Engineer: The target is a nucleotidyltransferase from Phycisphaerae: MVKQELTTRLRTAIEHSPYRPSIKSVAVFGSHLHGTAGPDSDIDVLIDFTPEATIGLLEFIEIQEQLTAALGRKVDLLTPQSLSKYFRNQVLHEAQPVYEA

The starting nanobody, numbered sequentially along its chain, is: QVQLAESGGGLVQPGGSLRLSCSASGGTFNFRIMGWYRQAPGKQRELVASIFGYGGDGTNYADSVKGRFTISRDNVEKRVYLEMNNLKPEDTAVYYCNALNRSKLYWGQGTQVTVSS

Here is the predicted structure of the unmutated complex.
């Protein structure tokens, strides 16, 4: 699987999402932060919402499922606020940006 | 398995206040999102408030409750709260706590809030 193809599919899915107005940014971060890797591993995706967004748990799940369908791989969707403070700064520094509003 | 339990509902006059509490038991208090939904009779369930993250940051609210309701989270007591001020008859509903672990969705049983003179 080519990583550039993955990021292109992800960007396209976000650009066509009905939730796009609520999305500030999206990035991918790697398994090296978790100590796991593999061609079938979940895709770790970092999403940040606009301050005006009204995204609850159900909408968050729907976004995760839409991205999973678009990538053909399970997406593990996280917000910056849900990262432990122990490695949050490292993840934000190393994450590969895919979408910026 | 994690179990969520709401408390603090009741009958209150318009303009009054209530504080809902949701306790989590039976697992790790390590949810990516927690929140409150409500459902009034004959209406669809709607988002009230959500909180991302473990430190109580990353809150958002439905427009109908902004400025009146406050969501917060206590990781030591393993609770999420909804402080409801300036209550209106339109706030009458069953309020449900919910939470998302990595991919598991949990709901509480609901607590009734009735705003009536």
């Amino acid at each position: 699987m080519v990583k550039q193809e993955l990021t292109t599919r992800l960007r396209t899915a976000i650009e066509h999402s009905p939730y796009r107005p609520s999305i500030k940014s999206v990035a991918v971060f790697g398994s090296h932060l978790h100590g796991t890797a593999g061609p079938d591993s979940d895709i770790d995706v970092l999403i940040d919402f606009t301050p005006e967004a009204t995204i609850g748990l159900l909408e968050f799940i729907e976004i995760q499922e839409q991205l999973t369908a678009a990538l053909g791989r399970k997406v593990d969707l996280l917000t910056p606020q849900s990262l432990s403070k122990y490695f949050r700064n490292q993840v934000l520094h190393e994450a590969q940006p895919v979408y910026e509003a | 398995q994690v179990q969520l339990a709401e408390s603090g509902g009741g009958l209150v006059q318009p303009g009054g206040s209530l504080r809902l509490s949701c306790s989590a038991s039976g697992g790790t208090f390590n949810f990516r999102i927690m929140g409150w939904y409500r459902q009034a009779p004959g209406k669809q369930r709607e988002l009230v408030a959500s909180i991302f993250g473990y430190g109580g940051d990353g809150t958002n609210y439905a427009d109908s409750v902004k400025g009146r309701f406050t969501i917060s989270r206590d990781n030591v007591e393993k609770r999420v709260y909804l402080e409801m001020n300036n209550l209106k008859p339109e706030d009458t509903a069953v309020y449900y706590c919910n939470a998302l672990n990595r991919s598991k969705l949990y709901w509480g049983q609901g607590t009734q809030v009735t705003v009536s003179s």

Analyst: Every structure and binding change here is a computational prediction rather than a measurement.

Engineer: True or false: R32N and I33L in CDR1, with L105P in CDR3, strengthen predicted binding.

Analyst: True, predicted binding improves, and this mutant becomes the reference. Asn32 gives up arginine's salt bridge to target Asp76, but Leu33 adds target Gly56 to its contacts with Leu57 and Phe60, while Pro105 stays against target Leu57 and Ile61. Binder Ser103 also gains a hydrogen bond to target Gln64. A better hydrophobic fit may outweigh the lost charge pair.

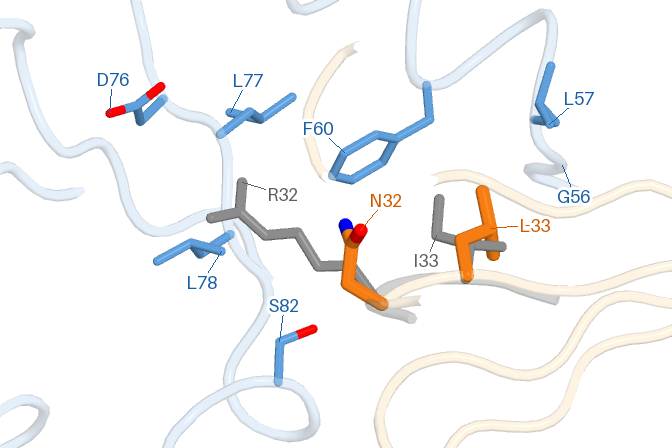
R32N and I33L near target Leu57, Phe60 and Asp76, with old side chains gray, new ones orange and target residues blue. Dashes in these pictures mark polar contacts in a single prediction; the description keeps to bonds found in a majority of the models.

Engineer: Indicate whether S50Y and F52P, in CDR2, are predicted to raise, lower or preserve binding.

Analyst: They lower predicted binding sharply, leaving no reliable docking position. In the reference, Ser50 hydrogen-bonds to the backbone of target Ile55, and Phe52 nestles against target Phe49, Ile55, Phe60 and Thr79. Tyrosine may crowd the first site, and proline probably cannot fill the second.

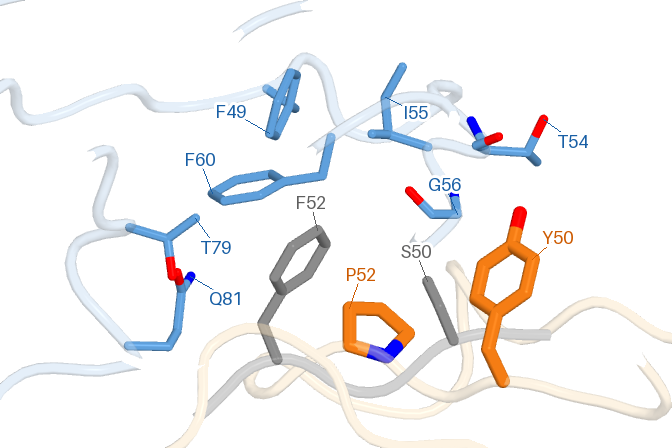
S50Y and F52P beside target Phe49, Ile55, Phe60 and Thr79.

Engineer: What is your verdict on N30D in CDR1 with S103Y in CDR3: help, hindrance or neither?

Analyst: A predicted help, and both carry forward. Binder position 30 makes no lasting contact either way. Tyr103 trades serine's hydrogen bond with target Gln64 for one with Asp42, and lies against Gln64, Lys74 and Asp76. A broad ring with a polar tip seems suited to this polar surface, though the change is not tested alone.

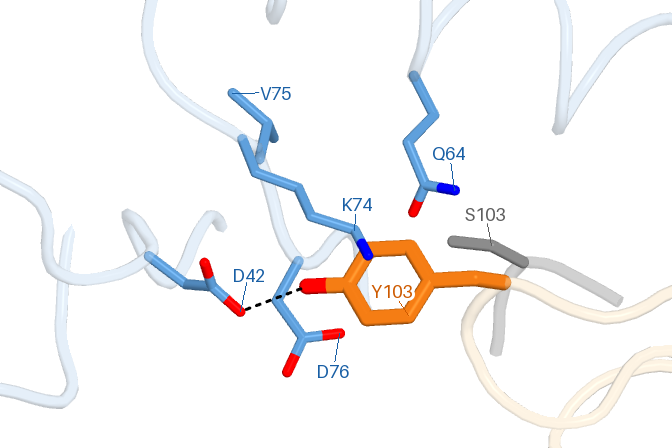
S103Y among target Asp42, Gln64, Lys74 and Asp76.

Engineer: Relative to the reference, would N32D, G53L, G58S and R102K, spread over all three CDRs, be expected to raise or lower binding?

Analyst: Lower it greatly, most likely; the model cannot place this mutant with confidence. Binder Arg102 pairs with target Asp76, which lysine could also do. Asp32, however, brings negative charge toward that acidic region, and replacing two binder glycines that skim target Gln81 may strain CDR2.

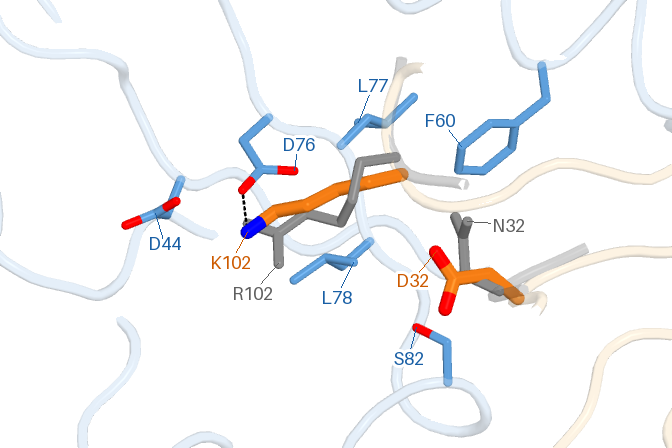
R102K and N32D near target Asp76, Leu78 and Ser82.

Engineer: Is the binder improved by L33A in CDR1 and Y103E in CDR3?

Analyst: It appears not; predicted binding worsens. Ala33 still reaches target Leu57 but loses Phe60. Glu103 keeps none of tyrosine's contacts, plausibly because target Asp42 and Asp76 repel it. Binder Phe52 also loses target Phe49, so the loosening extends beyond the changed residues.

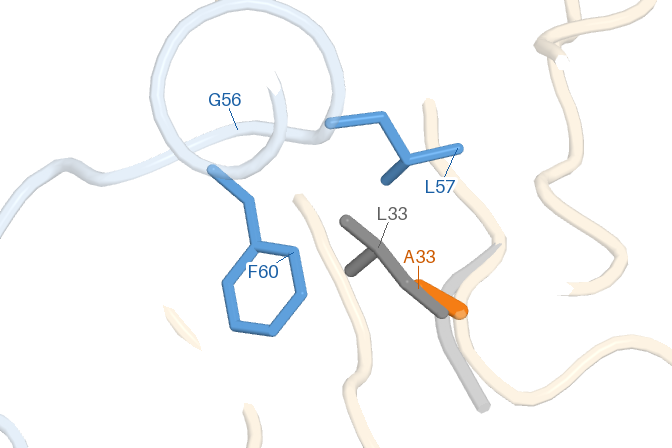
L33A beside target Gly56, Leu57 and Phe60.

Engineer: What happens to predicted binding with Y54H in CDR2 and L100I in CDR3?

Analyst: It likely falls a long way, and the contacts explain little of that. His54 keeps tyrosine's contacts with target Gln81 and Ser82, and Ile100, like leucine, touches target Leu57, Phe60 and Ile61. Binder framework residues Leu47 and Asn60 do lose target Ile55. Isoleucine branches nearer the backbone and might shift the fit.

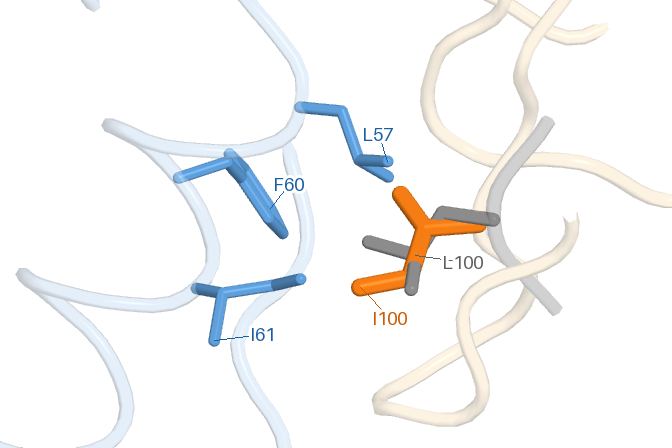
L100I against target Leu57, Phe60 and Ile61.

Engineer: True or false: N98G with L100I, both in CDR3, strengthens modelled binding.

Analyst: False; predicted binding is much weaker, with no dependable arrangement of the complex. Glycine removes the side chain that Asn98 rests on target Leu57 and may loosen the loop. L100I is common to this mutant and the previous one, which casts suspicion on it without isolating it.

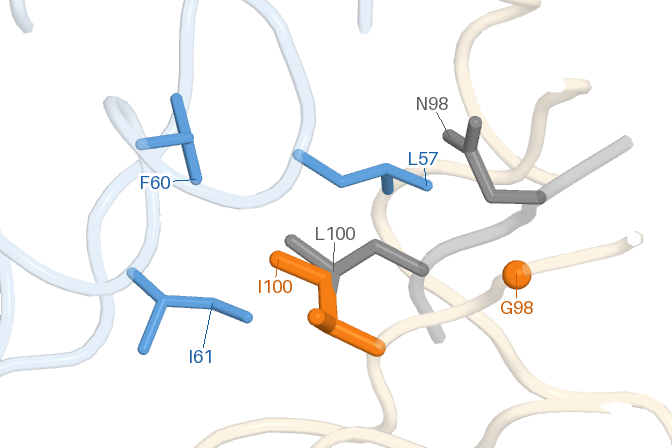
L100I and N98G near target Leu57, Phe60 and Ile61.

Engineer: Do T28S in CDR1 and Y54D, G55S and G56P in CDR2 raise, lower or preserve computed binding?

Analyst: They raise it in the model, and all four join the reference. Asp54 only grazes target Gln81, giving up tyrosine's backbone hydrogen bond there and its contact with Ser82. The other three make no steady contact. Elsewhere, binder Asn32 settles on target Leu78, Arg102 regains a salt bridge to target Asp42, and Tyr103 reaches target Val75. A reshaped, stiffer CDR2 may seat the other loops better.

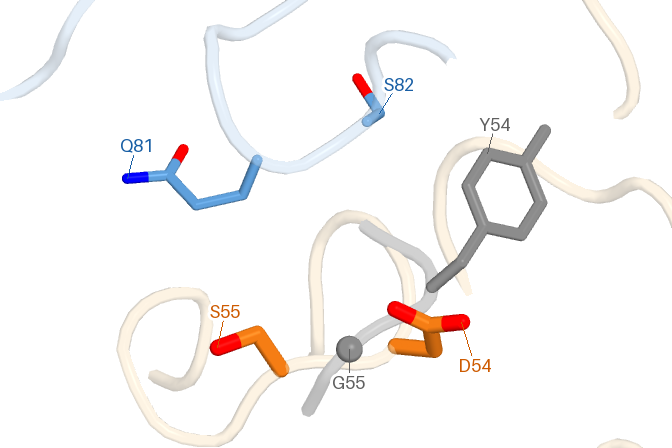
Y54D and G55S near target Gln81 and Ser82.

Engineer: Are N32M, F52M and L100N, one in each CDR, a help, a hindrance or neither?

Analyst: A major predicted hindrance, and the binding position becomes uncertain. Binder Asn32 touches target Leu78, while Phe52 and Leu100 both press on target Phe60. Methionine lacks Phe52's flat ring, and Asn100 would put a polar amide against target Leu57, Phe60 and Ile61, probably a poor match.

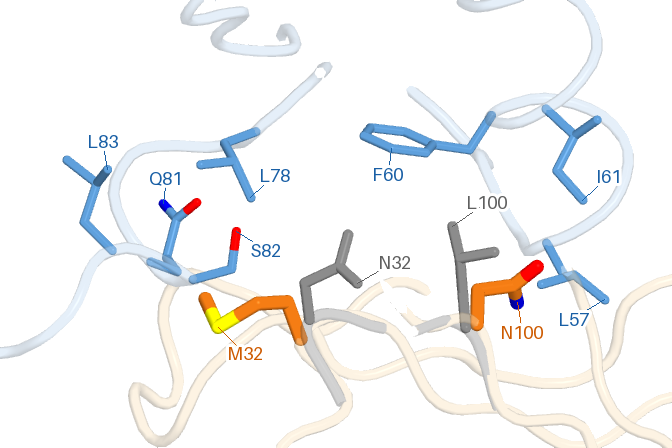
L100N and N32M, overlaid on the reference's pose, near target Leu57, Phe60, Ile61 and Leu78.

Engineer: Against the reference, would F52M with L100I, Y103R and P105R in CDR3 be expected to raise or lower binding?

Analyst: Lower it steeply, most likely, again without a trustworthy docking. All four replaced residues contact the target. Arg103 could in principle suit the target's aspartates, but Arg105 would bring charge to the greasy Leu57 and Ile61. F52M and L100I also recur from earlier weakened mutants, so the blame cannot be divided.

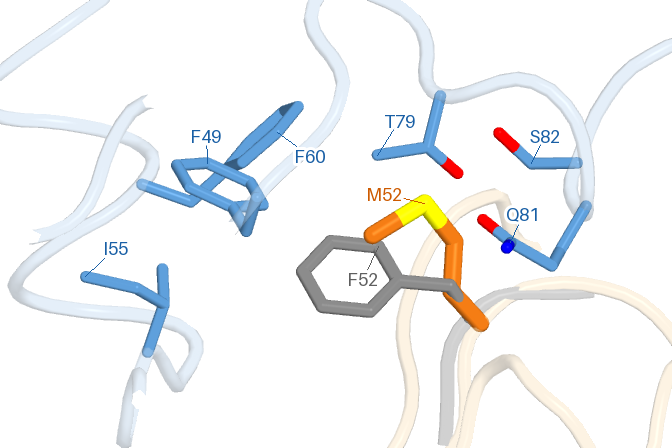
F52M, overlaid on the reference's pose, beside target Phe49, Ile55, Phe60 and Thr79.

Engineer: Do S50I and D57S, in CDR2, improve the binder?

Analyst: It appears not; computed binding declines. Ile50 touches target Gly56 but cannot make serine's hydrogen bond to the Ile55 backbone, and binder Leu47 and Phe52 lose Ile55 too. Binder residue 57 just brushes target Gln81 either way. Together with S50Y, this suggests position 50 needs to be small and polar.

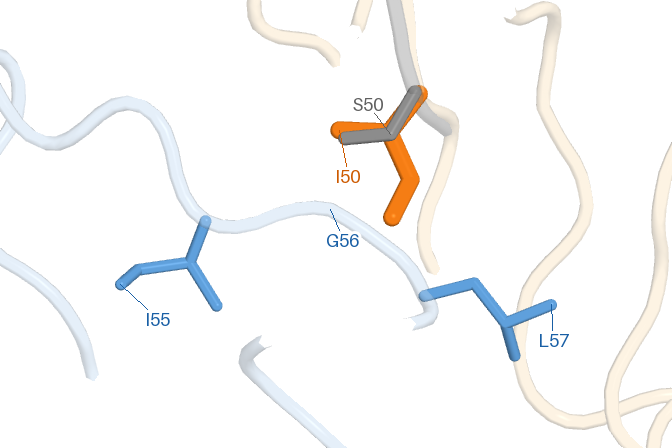
S50I beside target Ile55, Gly56 and Leu57.

Engineer: What happens to modelled binding in the mutant with R102H and K104D, both in CDR3?

Analyst: It likely goes up, making this the new reference. Arginine's salt bridges to target Asp42 and Asp76 disappear. His102 instead hydrogen-bonds to Asp76, rests against Asp76 and Leu78, and bonds through its backbone to Gln64. A compact ring may fit well here, although binder position 104, without steady contact before or after, could contribute indirectly.

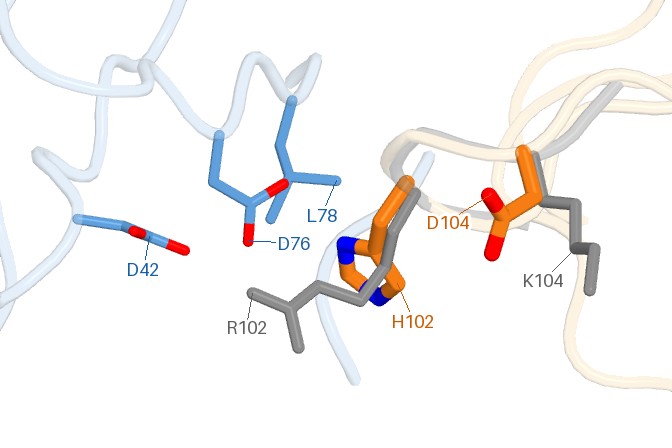
R102H and K104D near target Asp42, Asp76 and Leu78.

Engineer: True or false: N32A in CDR1 with L100W in CDR3 strengthens computed binding.

Analyst: False; predicted binding drops heavily. Ala32 loses asparagine's contact with target Leu78 and the backbone hydrogen bond to Ser82. Trp100 keeps target Leu57 and Phe60 but misses Ile61. Binder His102 and Tyr103 lose their hydrogen bonds as well, as though the bulky ring displaces CDR3.

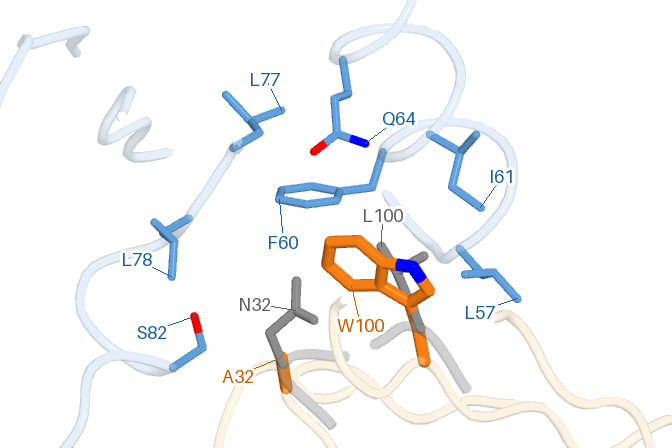
L100W and N32A near target Leu57, Phe60, Ile61, Leu78 and Ser82.

Engineer: Indicate whether N32R and H102K are expected to raise, lower or preserve binding.

Analyst: They roughly preserve it in the prediction, so the reference stays. Arg32 in CDR1 adds a salt bridge to target Asp76, and Lys102 in CDR3 pairs with both Asp42 and Asp76. Histidine's hydrogen bond to Gln64 and contact with Leu78 are gone, however. Exposed charge pairs compete with water, which may limit their value.

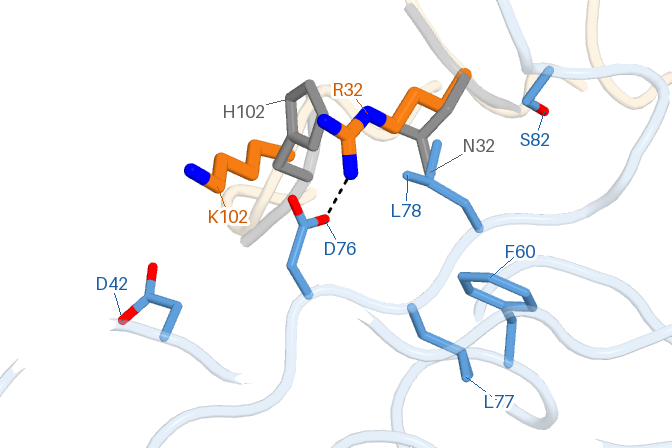
N32R and H102K near target Asp42, Asp76 and Leu78.

Engineer: What is your verdict on G53P and D57N in CDR2, with L100E in CDR3?

Analyst: A severe predicted hindrance, with no convincing placement on the target. Glu100 would bury a charge where leucine meets target Leu57, Phe60 and Ile61. Proline may also distort the backbone where binder Gly53 hydrogen-bonds to target Ser82. D57N looks milder, since that aspartate hardly reaches target Gln81.

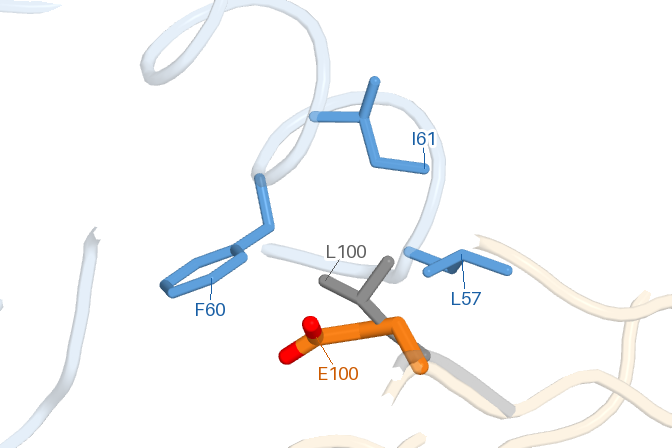
L100E beside target Leu57, Phe60 and Ile61.

Engineer: Relative to the reference, would N32K, D57S, H102R and Y103F, across the three CDRs, be predicted to raise or lower binding?

Analyst: Neither; predicted binding stays about level, and the reference is retained. Lys32 pairs with target Asp76 and hydrogen-bonds to Gln64 and the Leu77 backbone, while Arg102 bridges to Asp42 and Asp76. Ser57 remains peripheral. Phe103 still lies on target Lys74 and Asp76 but lacks the hydroxyl that bonds to Asp42, and binder Phe52 loses target Phe49. Gains and losses may cancel.

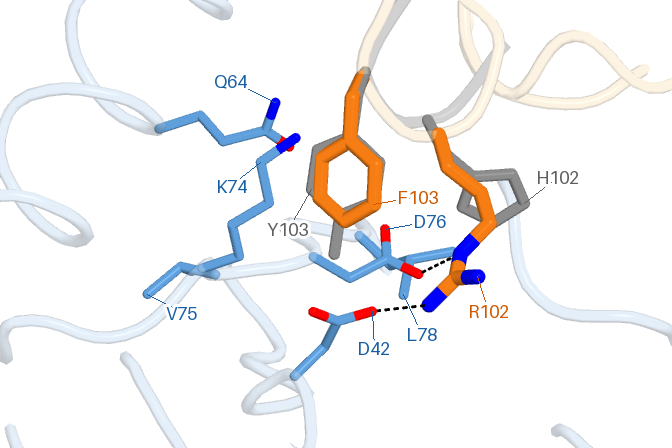
Y103F and H102R among target Asp42, Gln64, Lys74 and Asp76.

Engineer: Which design is best overall?

Analyst: The reference carrying T28S, N30D, R32N, I33L, Y54D, G55S, G56P, R102H, S103Y, K104D and L105P. It is predicted to bind far better than the start, with a confidently modelled interface: QVQLAESGGGLVQPGGSLRLSCSASGGSFDFNLMGWYRQAPGKQRELVASIFGDSPDGTNYADSVKGRFTISRDNVEKRVYLEMNNLKPEDTAVYYCNALNHYDPYWGQGTQVTVSS

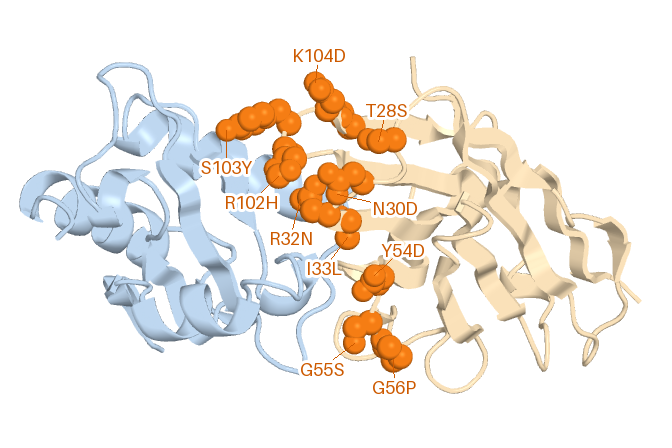
The whole final complex, with the target pale blue, the binder pale orange and side chains that differ from the start as orange spheres.

Engineer: What does this target want from a binder?

Analyst: The predictions favor close hydrophobic cover of the target's helical Leu57, Phe60 and Ile61 by binder Leu33, Leu100 and Pro105, with aromatic Phe52 reaching target Phe49 and Ile55. Every mutant replacing Leu100 or Phe52 fares much worse, though always alongside other changes. Small, polar Ser50 and framework Asn60 bond to the target's Ile55 backbone, while framework Tyr37, Leu47 and Trp107 flank the target stretch from Thr54 to Glu59.

Around target Asp42, Gln64 and Asp76, the predictions favor rings that can hydrogen-bond, as in binder His102 and Tyr103. Positive residues at binder positions 32 and 102 are tolerated but bring no clear gain. The changes to avoid appear to be acids at 32 or 103, bulk at 50, a shrunken 33, and charged, polar or differently shaped side chains at 100.